The target was a DinB-like domain-containing protein from Chloroflexota.

Target sequence: MPTAQKLIQSFQTTTWLINKQAEGLSHEQMLLQLPFRGNCFNWILGHIVTNRDKVLVLLGEEPQFSEDEVSRYVRGSDPVVGAETAVDSQRLLEAVQTSQSKIETALVKIDPAALAAIYSEEHNITVGERINGLHWHETYHTGQLEILRQLAGTNDRIVG

Starting minibinder sequence: SFKVMLALMANQELGNKFEEFMEGGPLKPEEVEKFIEEERPFFKDDPELYEEFREFVKDMFLS

This is the structural model for those sequences.
């Protein structure tokens, strides 16, 4: 079972990587489509940070996004995201930072028994193990941001 | 696993199936192996990439 400190460090790592991949990219660049992919950088970023709402709720914190905003970033949503449907990319990046602060604050003072509590009896997993699984999902998508950055951030003609 | 991640990004049907698989939560080893086998047809022209995909999924969920 993961410790609170391990979970803090895990989210610190992906928070740092997300910010690193977003450096120098405008909102418009984050909406660009790759010729072989439907999901742009903004969509992947939104998917990551709206899924952090699940972590916040497990830690007793308020979610940051409305149901309507979350619905724009769920699996199977339209991969072509126009300016009217996309959440502003700077707001998404700010929400990554805010979620990190909330996660750290909650985990620093959490009772270890809360992490050890059963989340799913069917799967025999704890709350801490569920949070760790949500972080693994985010890690996968952070890898996608890295690939999109390499293709977009170094050669705009590849992206356009 | 760069090639595997690129394949998941480039093939929307495969990527959507992988996302759905992850959203199912913690999985039994049998369910992981079943998923891996069900996705073999996406790699019919690249058996080496299939083996990389298989190892990627196993490392993620069975290690």
């Amino acid at each position: 079972m993961p410790t609170a400190q391990k979970l803090i460090q895990s989210f610190q790592t992906t928070t740092w990587l997300i910010n690193k991949q977003a450096e120098g990219l405008s909102h418009e660049q984050m909406l660009l489509q790759l010729p072989f992919r439907g999901n742009c950088f903004n969509w992947i970023l939104g998917h990551i940070v709206t899924n952090r709402d699940k972590v916040l709720v497990l830690l007793g914190e308020e979610p940051q996004f409305s149901e309507d905003e979350v619905s724009r970033y769920v699996r199977g949503s339209d991969p072509v995201v126009g300016a009217e449907t996309a959440v502003d990319s700077q707001r998404l990046l700010e929400a990554v930072q805010t979620s990190q602060s909330k996660i750290e604050t909650a985990l620093v003072k959490i009772d270890p028994a809360a992490l050890a509590a059963i989340y799913s009896e069917e799967h025999n997993i704890t709350v801490g193990e569920r949070i760790n699984g949500l972080h693994w999902h985010e890690t996968y998508h952070t890898g996608q941001l890295e690939i999109l950055r390499q293709l977009a951030g170094t050669n705009d003609r590849i992206v356009g | 696993s760069f090639k595997v991640m690129l394949a998941l990004m480039a093939n929307q049907e495969l990527g959507n199936k992988f996302e759905e698989f992850m959203e199912g939560g913690p999985l039994k080893p049998e369910e992981v192996e079943k998923f891996i086998e069900e996705e073999r047809p996406f790699f019919k022209d690249d058996p080496e990439l299939y083996e990389e995909f298989r190892e990627f999924v196993k490392d993620m969920f069975l290690s």

All structures and outcomes described here were predicted by computation, and none was measured experimentally.

The first mutant, M5→A/G25→A/F56→L, had reduced predicted binding relative to the starting design. In the binder's first helix, M5 had lain against target residues Y140, G143, Q144 and I147, while F56 in the fourth helix also met Y140. The loop residue G25 had only grazed the target's R130. No reliable bound arrangement was obtained for the mutant. Shortening two hydrophobic side chains around Y140 may have been responsible, although the loop mutation could not be excluded.

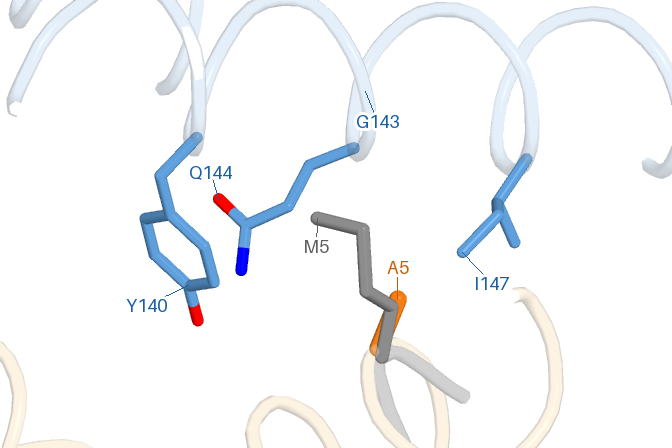
Binder mutation M5→A beside target Y140, G143, Q144 and I147, with the old side chain in gray, the new one in orange and target residues in blue. Throughout, dashed lines are the polar contacts of just the one model drawn; the text follows the consensus of the predictions, so the two can differ.

With F2→R/M60→F, predicted binding was essentially unchanged, and the starting design remained the current lead. Arginine in the first helix preserved the contact of F2 with target I147 and added a hydrogen bond to Q150. In the fourth helix, phenylalanine reached target Y140 as well as W136, which methionine had already touched. These additions brought no evident net benefit.

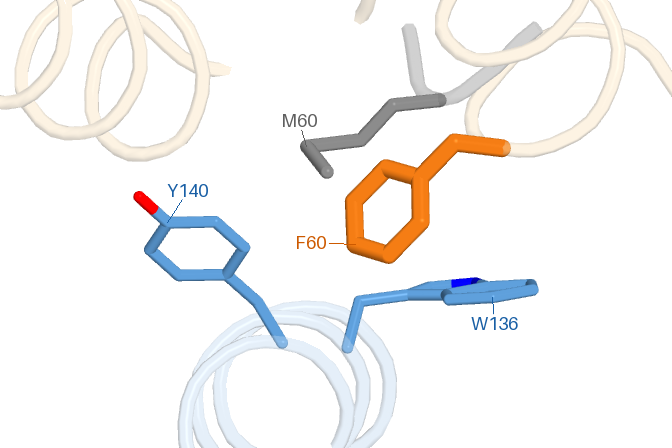
Binder mutation M60→F with target W136 and Y140.

A10→K/E20→D/L27→K improved predicted binding, and the mutant became the current lead. In the first helix, K10 rested against target F36, which alanine had scarcely reached; the methylene groups of lysine are well suited to lying along an aromatic ring. In the second helix, D20 formed a salt bridge with target R75 where glutamate had simply leaned on it. The binder's E19 also paired with R75, although it lost a hydrogen bond to target H47. Neither residue at loop position 27 made a persistent contact. The gain plausibly arose around F36 and R75.

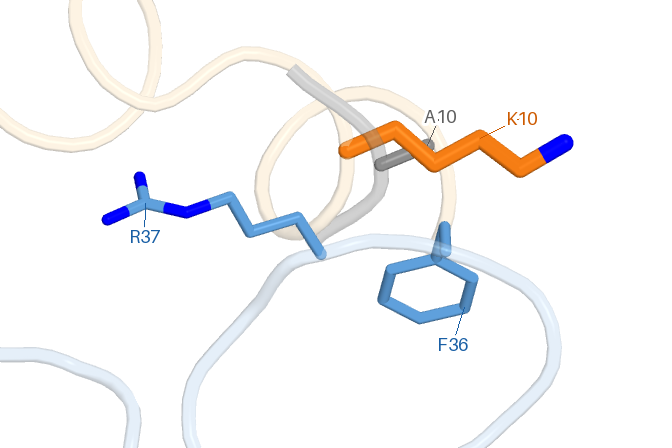
Binder mutation A10→K near target F36 and R37.

Predicted binding fell with E19→D/P26→D/F61→Y, which was not retained. From the second helix, E19 had formed a salt bridge with target R75 and hydrogen bonds to H137 and H141. The shorter aspartate bonded to H47 and H137 but lost the salt bridge and the link to H141. In the loop, D26 placed a negative charge near target E129, where proline had merely brushed I125. Y61, in the fourth helix, made less contact with target W136 than phenylalanine had. Any of these could have contributed.

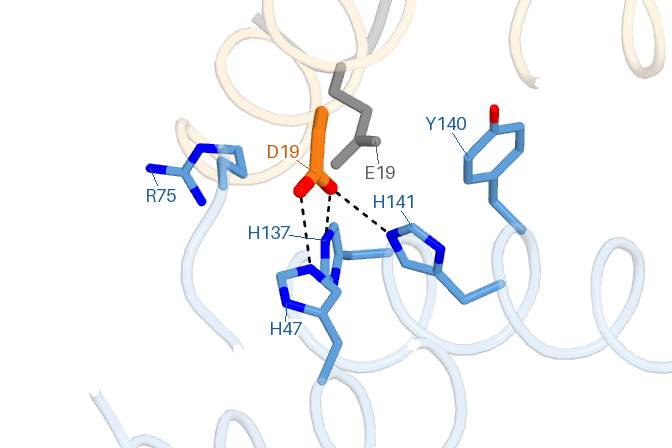
Binder mutation E19→D among target H47, R75, H137, Y140 and H141.

G15→E/D59→N/M60→F gave an improvement in predicted binding and replaced the current lead. G15, in the second helix, had made no lasting contact, whereas glutamate lay against target Y140 and hydrogen-bonded to both Y140 and Q144. F60 again spanned target W136 and Y140, and position 59 stayed clear of the target. Because M60→F had appeared earlier without net benefit, E15 was the likelier source of the gain, though it was not tested alone.

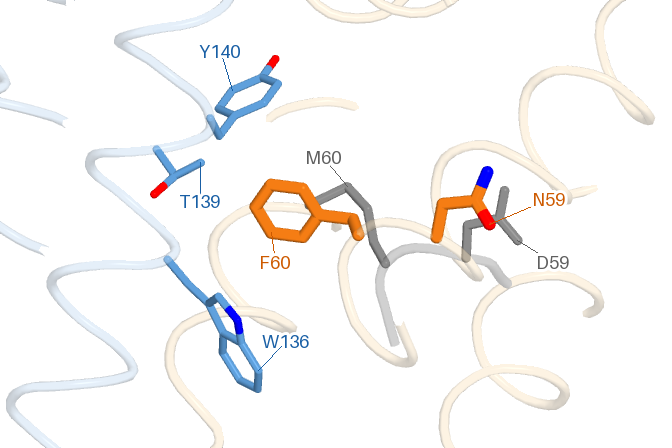
Binder mutations M60→F and D59→N, shown with target W136, T139 and Y140.

F2→R/G24→L also improved predicted binding and was carried forward. R2 traded the contact of phenylalanine with target I147 for a hydrogen bond to Q150, and the binder's L6 settled against I147 in place of F36. At the end of the second helix, L24 met target H123, where glycine had made only glancing contact with I125. The adjoining binder loop engaged too, with P26 against target W136 and K27 bonded to the backbone of N124. Since R2 had previously accompanied an unchanged result, this region offered the more plausible explanation.

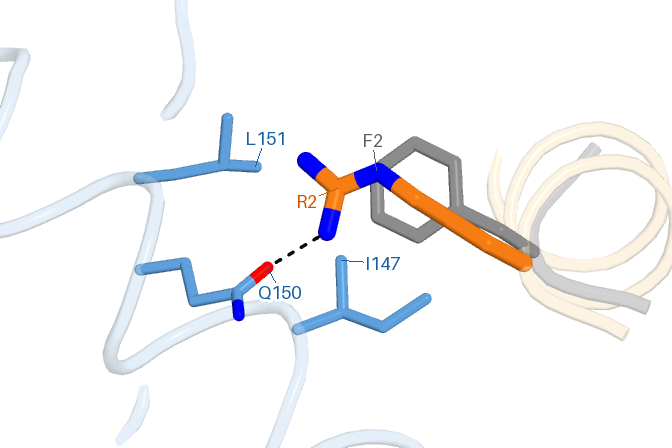
Binder mutation F2→R near target I147, Q150 and L151.

A large reduction in predicted binding followed M22→Y/F60→T, and the current lead was kept. M22, in the second helix, had fitted against target W136, H137 and Y140. Tyrosine gained a hydrogen bond to the backbone of G133 but no longer touched Y140. T60 kept only W136 from a surface that had included T139 and Y140, and the binder's loop lost its contacts with W136 and N124. A flexible methionine and a broad phenyl ring apparently covered this aromatic patch better.

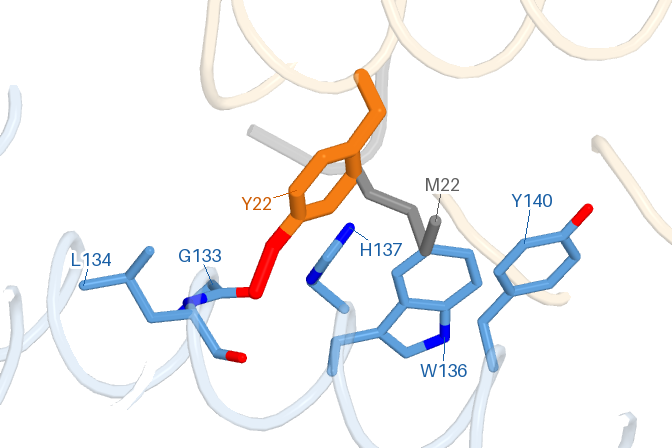
Binder mutation M22→Y with target G133, L134, W136, H137 and Y140.

M9→Q/M22→R/F60→Y likewise reduced predicted binding sharply and was discarded. The binder's M9 had contacted target F36, Q144, I147 and L148, while M22 and F60 had shared W136 and Y140. The mutant could not be placed on the target with confidence. Each mutation brought a polar or charged group to a largely hydrophobic contact, where shedding water would probably be costly.

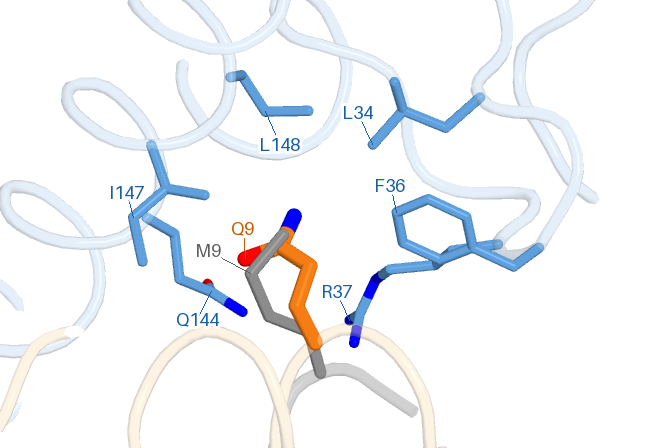
Binder mutation M9→Q near target L34, F36, R37, Q144, I147 and L148.

For M5→K/L8→A/G25→L, predicted binding was far below that of the current lead. K5 still reached target G143 and I147 but gave up Y140 and Q144, and A8 made only marginal contact with Y140, which leucine had covered. L25 moved onto target W136, while the binder's M22 and P26 lost contact with it. The result suggested that the first helix needed nonpolar bulk over Y140, although the leucine may also have disturbed the loop.

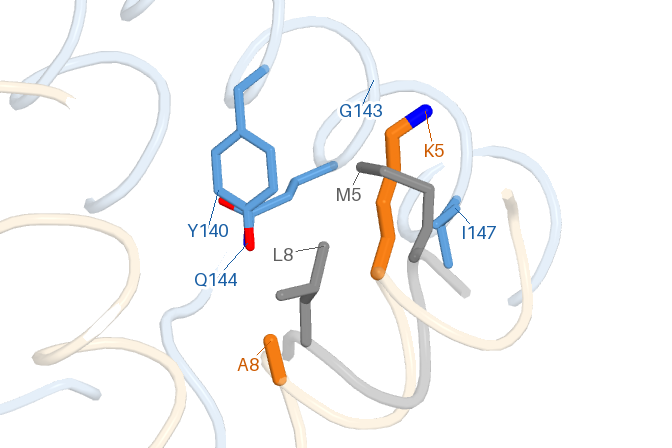
Binder mutations M5→K and L8→A with target Y140, G143, Q144 and I147.

The mutant L8→I/N16→T/F60→Y showed strongly reduced predicted binding and was set aside. I8 still met target Y140, and Y60 retained the contacts of phenylalanine while adding hydrogen bonds to the backbone of W136 and Y140. However, T16 in the second helix lost the backbone hydrogen bond that N16 had made with target R75, and binder K27 lost its links to N124 and E129. The contacts did not single out a cause. Isoleucine and threonine, both β-branched, may have suited the helices less well.

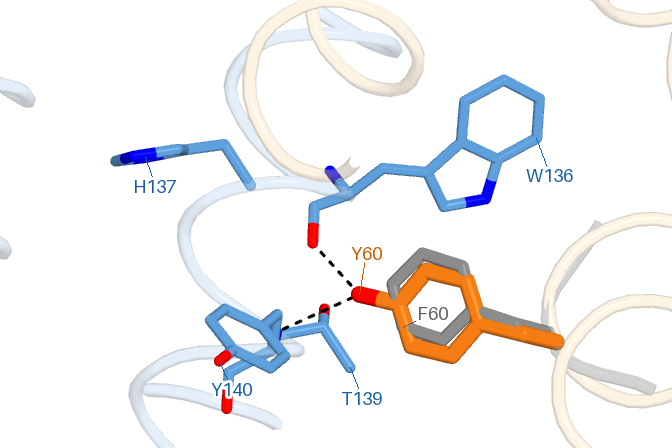
Binder mutation F60→Y beside target W136, H137, T139 and Y140.

Predicted binding dropped steeply with L6→K/E19→D, leaving the current lead in place. K6 withdrew almost entirely from target I147, a nonpolar partner better matched to leucine. D19 kept a hydrogen bond to target H141 but lost the one to H137 and the salt bridge with R75. New salt bridges from binder E23 to target K54 and R130 did not compensate. Both mutants containing D19 thus lacked its pairing with R75, suggesting that the extra length of glutamate mattered.

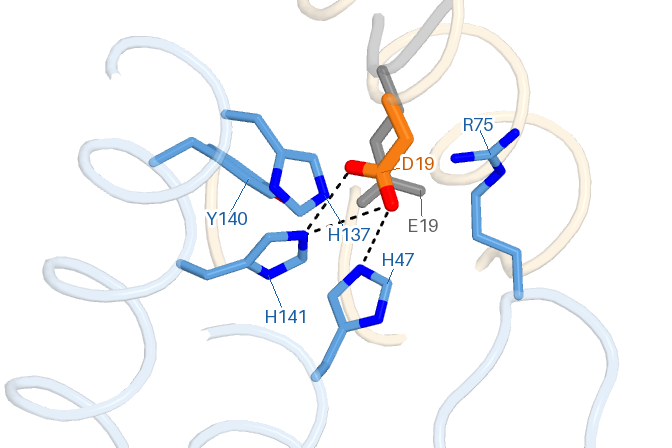
Binder mutation E19→D with target H47, R75, H137, Y140 and H141.

E15→V/K27→H/F60→L was rejected, its predicted binding being greatly reduced. No dependable model of the complex emerged. Valine could not reproduce the hydrogen bonds of E15 to target Y140 and Q144, and histidine, shorter and usually neutral, was a poor substitute for K27 in its salt bridge with target E129. Leucine also offered less surface than F60 to target W136, T139 and Y140. Their separate effects could not be resolved.

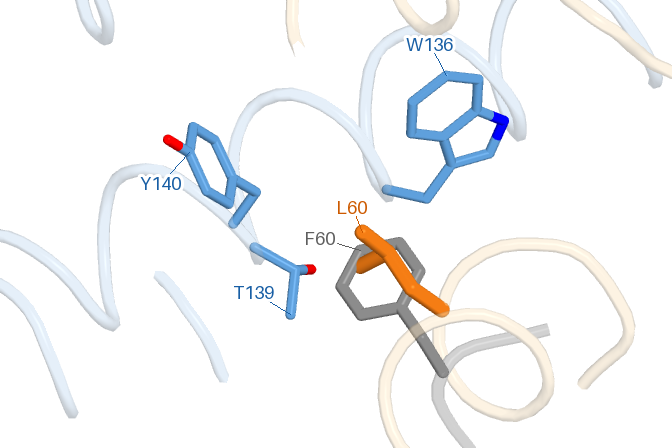
Binder mutation F60→L near target W136, T139 and Y140.

M9→A/E15→H also produced a severe loss of predicted binding and was not adopted. The bound position was again uncertain. Alanine was presumably too short to fill the space M9 had occupied among target F36, Q144, I147 and L148. Histidine can form hydrogen bonds, but its ring may not have matched the geometry of the E15 carboxylate at target Y140 and Q144.

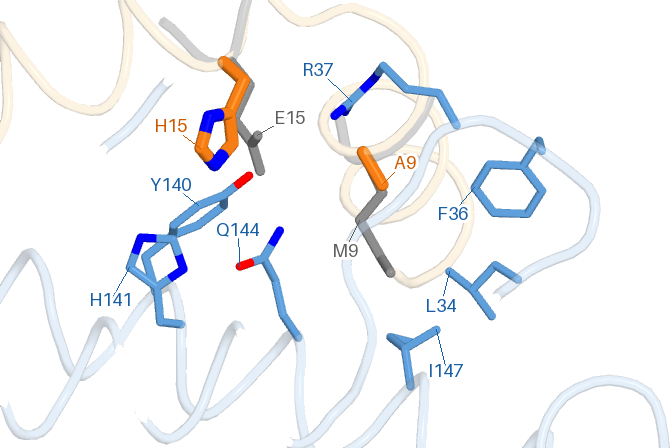
Binder mutations M9→A and E15→H with target L34, F36, R37, Y140, H141, Q144 and I147.

Relative to the current lead, M5→S/D20→E reduced predicted binding, and neither mutation was kept. Serine retained only a faint contact with target I147 from the broad footprint of M5. Restoring glutamate at position 20 removed its salt bridge with target R75, and binder N16 lost its backbone hydrogen bond to that arginine. Greater length was evidently no advantage here, perhaps because aspartate already held its charge at a suitable distance.

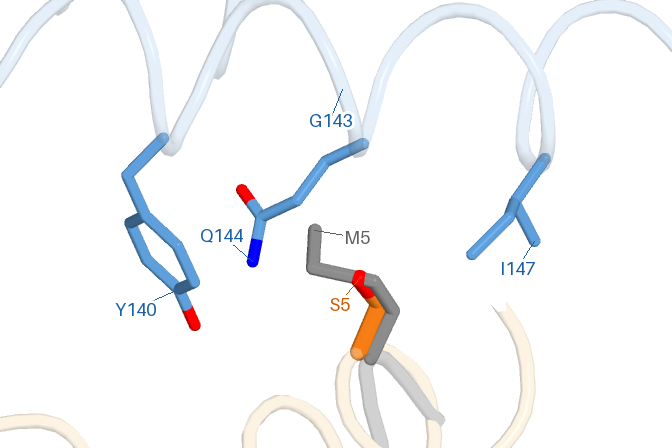
Binder mutation M5→S beside target Y140, G143, Q144 and I147.

E19→Y/K27→L lowered predicted binding, so the current lead stood. Y19 lay against target R75, H137, Y140 and H141 and still bonded to H141, but lost the salt bridge with R75 and the hydrogen bond to H137. L27 turned to target W136, abandoning the interactions of lysine with N124 and E129. Added hydrophobic contact appeared not to repay the loss of complementary charges.

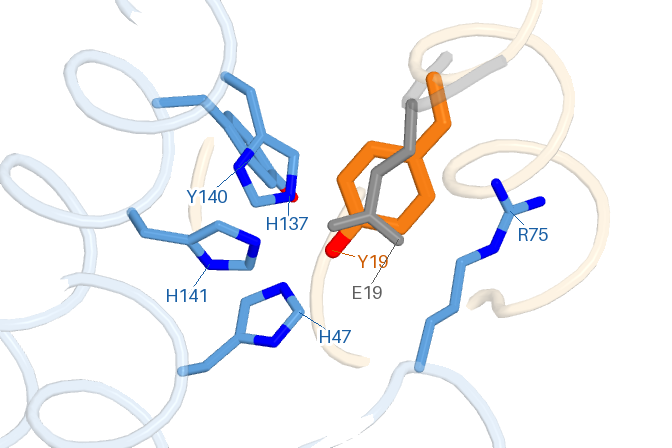
Binder mutation E19→Y among target H47, R75, H137, Y140 and H141.

With E15→I/K27→R, predicted binding was much reduced, and the mutant was dropped. It yielded no convincing bound structure. Arginine preserved the positive charge that had faced target E129, whereas isoleucine removed the group that bonded to target Y140 and Q144. Together with the valine and histidine mutants, this pointed to a need for glutamate at position 15, although each had carried other mutations.

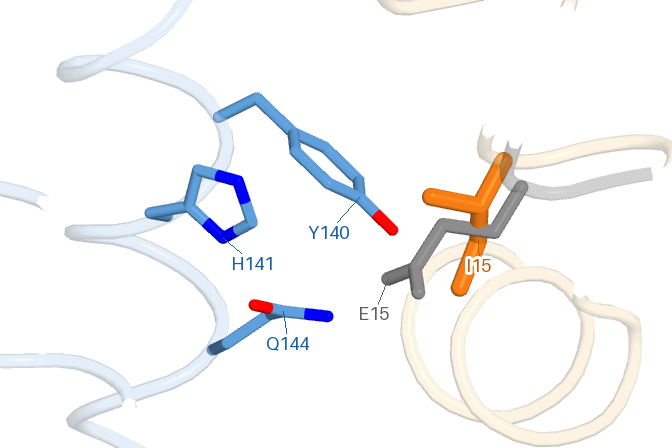
Binder mutation E15→I with target Y140, H141 and Q144.

R2→A/L8→N caused a large decline in predicted binding and was not carried forward. A2 lost the hydrogen bond to target Q150, and the binder's L6 shifted from I147 to F36. N8 stayed against target Y140 and even hydrogen-bonded to it, while the binder's loop lost contacts with W136 and N124. A small polar amide may have been a poor replacement for leucine beside the tyrosine ring.

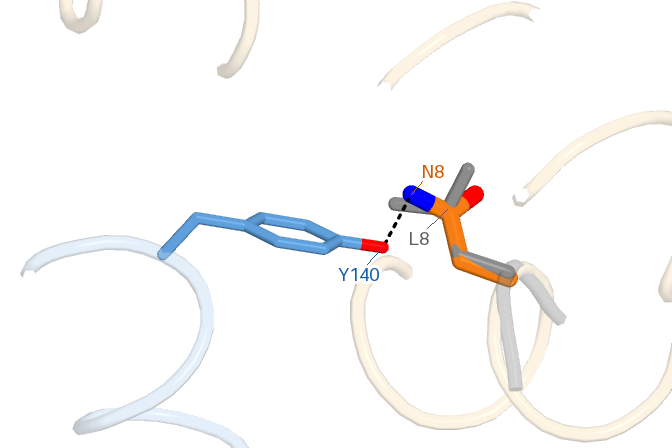
Binder mutation L8→N beside target Y140.

R2→M/E23→V improved predicted binding, and this mutant became the current lead. In the second helix, E23 had only skimmed target R75, R130 and H137, whereas valine nestled against R130, L134 and H137. A compact nonpolar group probably suited L134 and the aliphatic part of R130. M2 gave up the hydrogen bond to target Q150, showing that bond to be dispensable in this setting and making V23 the likelier contributor.

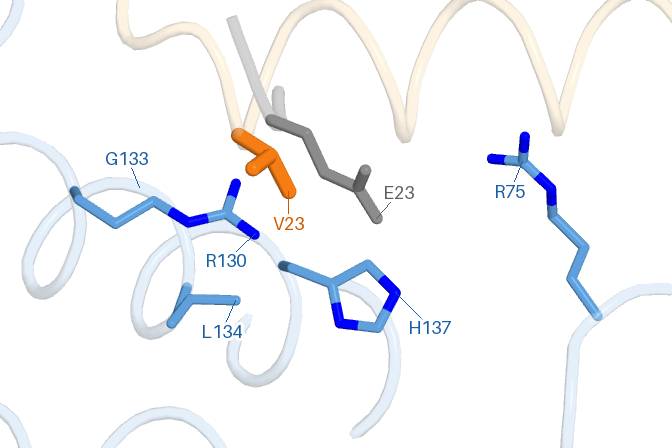
Binder mutation E23→V with target R75, R130, G133, L134 and H137.

This was the best design overall, with a confidently modelled interface and predicted binding far better than at the start. It carried F2→M/A10→K/G15→E/E20→D/E23→V/G24→L/L27→K/D59→N/M60→F.

Final sequence: SMKVMLALMKNQELENKFEDFMVLGPKKPEEVEKFIEEERPFFKDDPELYEEFREFVKNFFLS

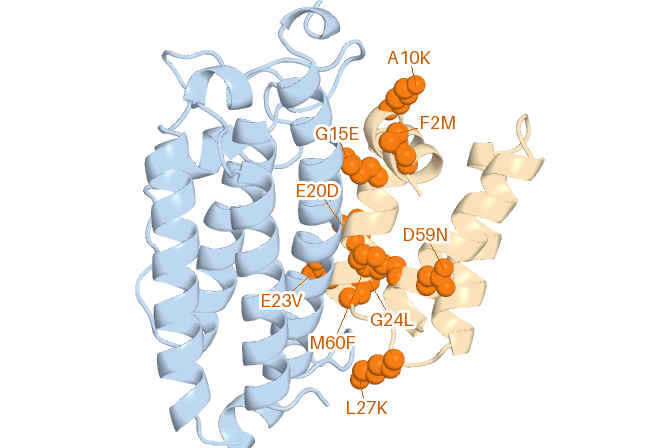
The whole final complex, with the target in pale blue, the binder in pale orange and side chains that differ from the start as orange spheres.

Taken together, the predictions favored broad nonpolar coverage of the target helix bearing W136, Y140 and I147, supplied by binder M5, L8, M9, F18, M22, F60 and F61. Around this core they favored precisely placed acids: E15 at target Y140 and Q144, E19 at R75, H137 and H141, and D20 at R75. At the margins, the preferred design set L6 and K10 against target F36, V23 against L134, L24 against H123, and a positive K27 beside E129 and N124. Although the mutations were always tested in combination, the predictions argued against small or polar replacements in the hydrophobic core, loss of glutamate at binder positions 15 or 19, and negative charge near target E129. Additional hydrogen bonds did not by themselves ensure better predicted binding.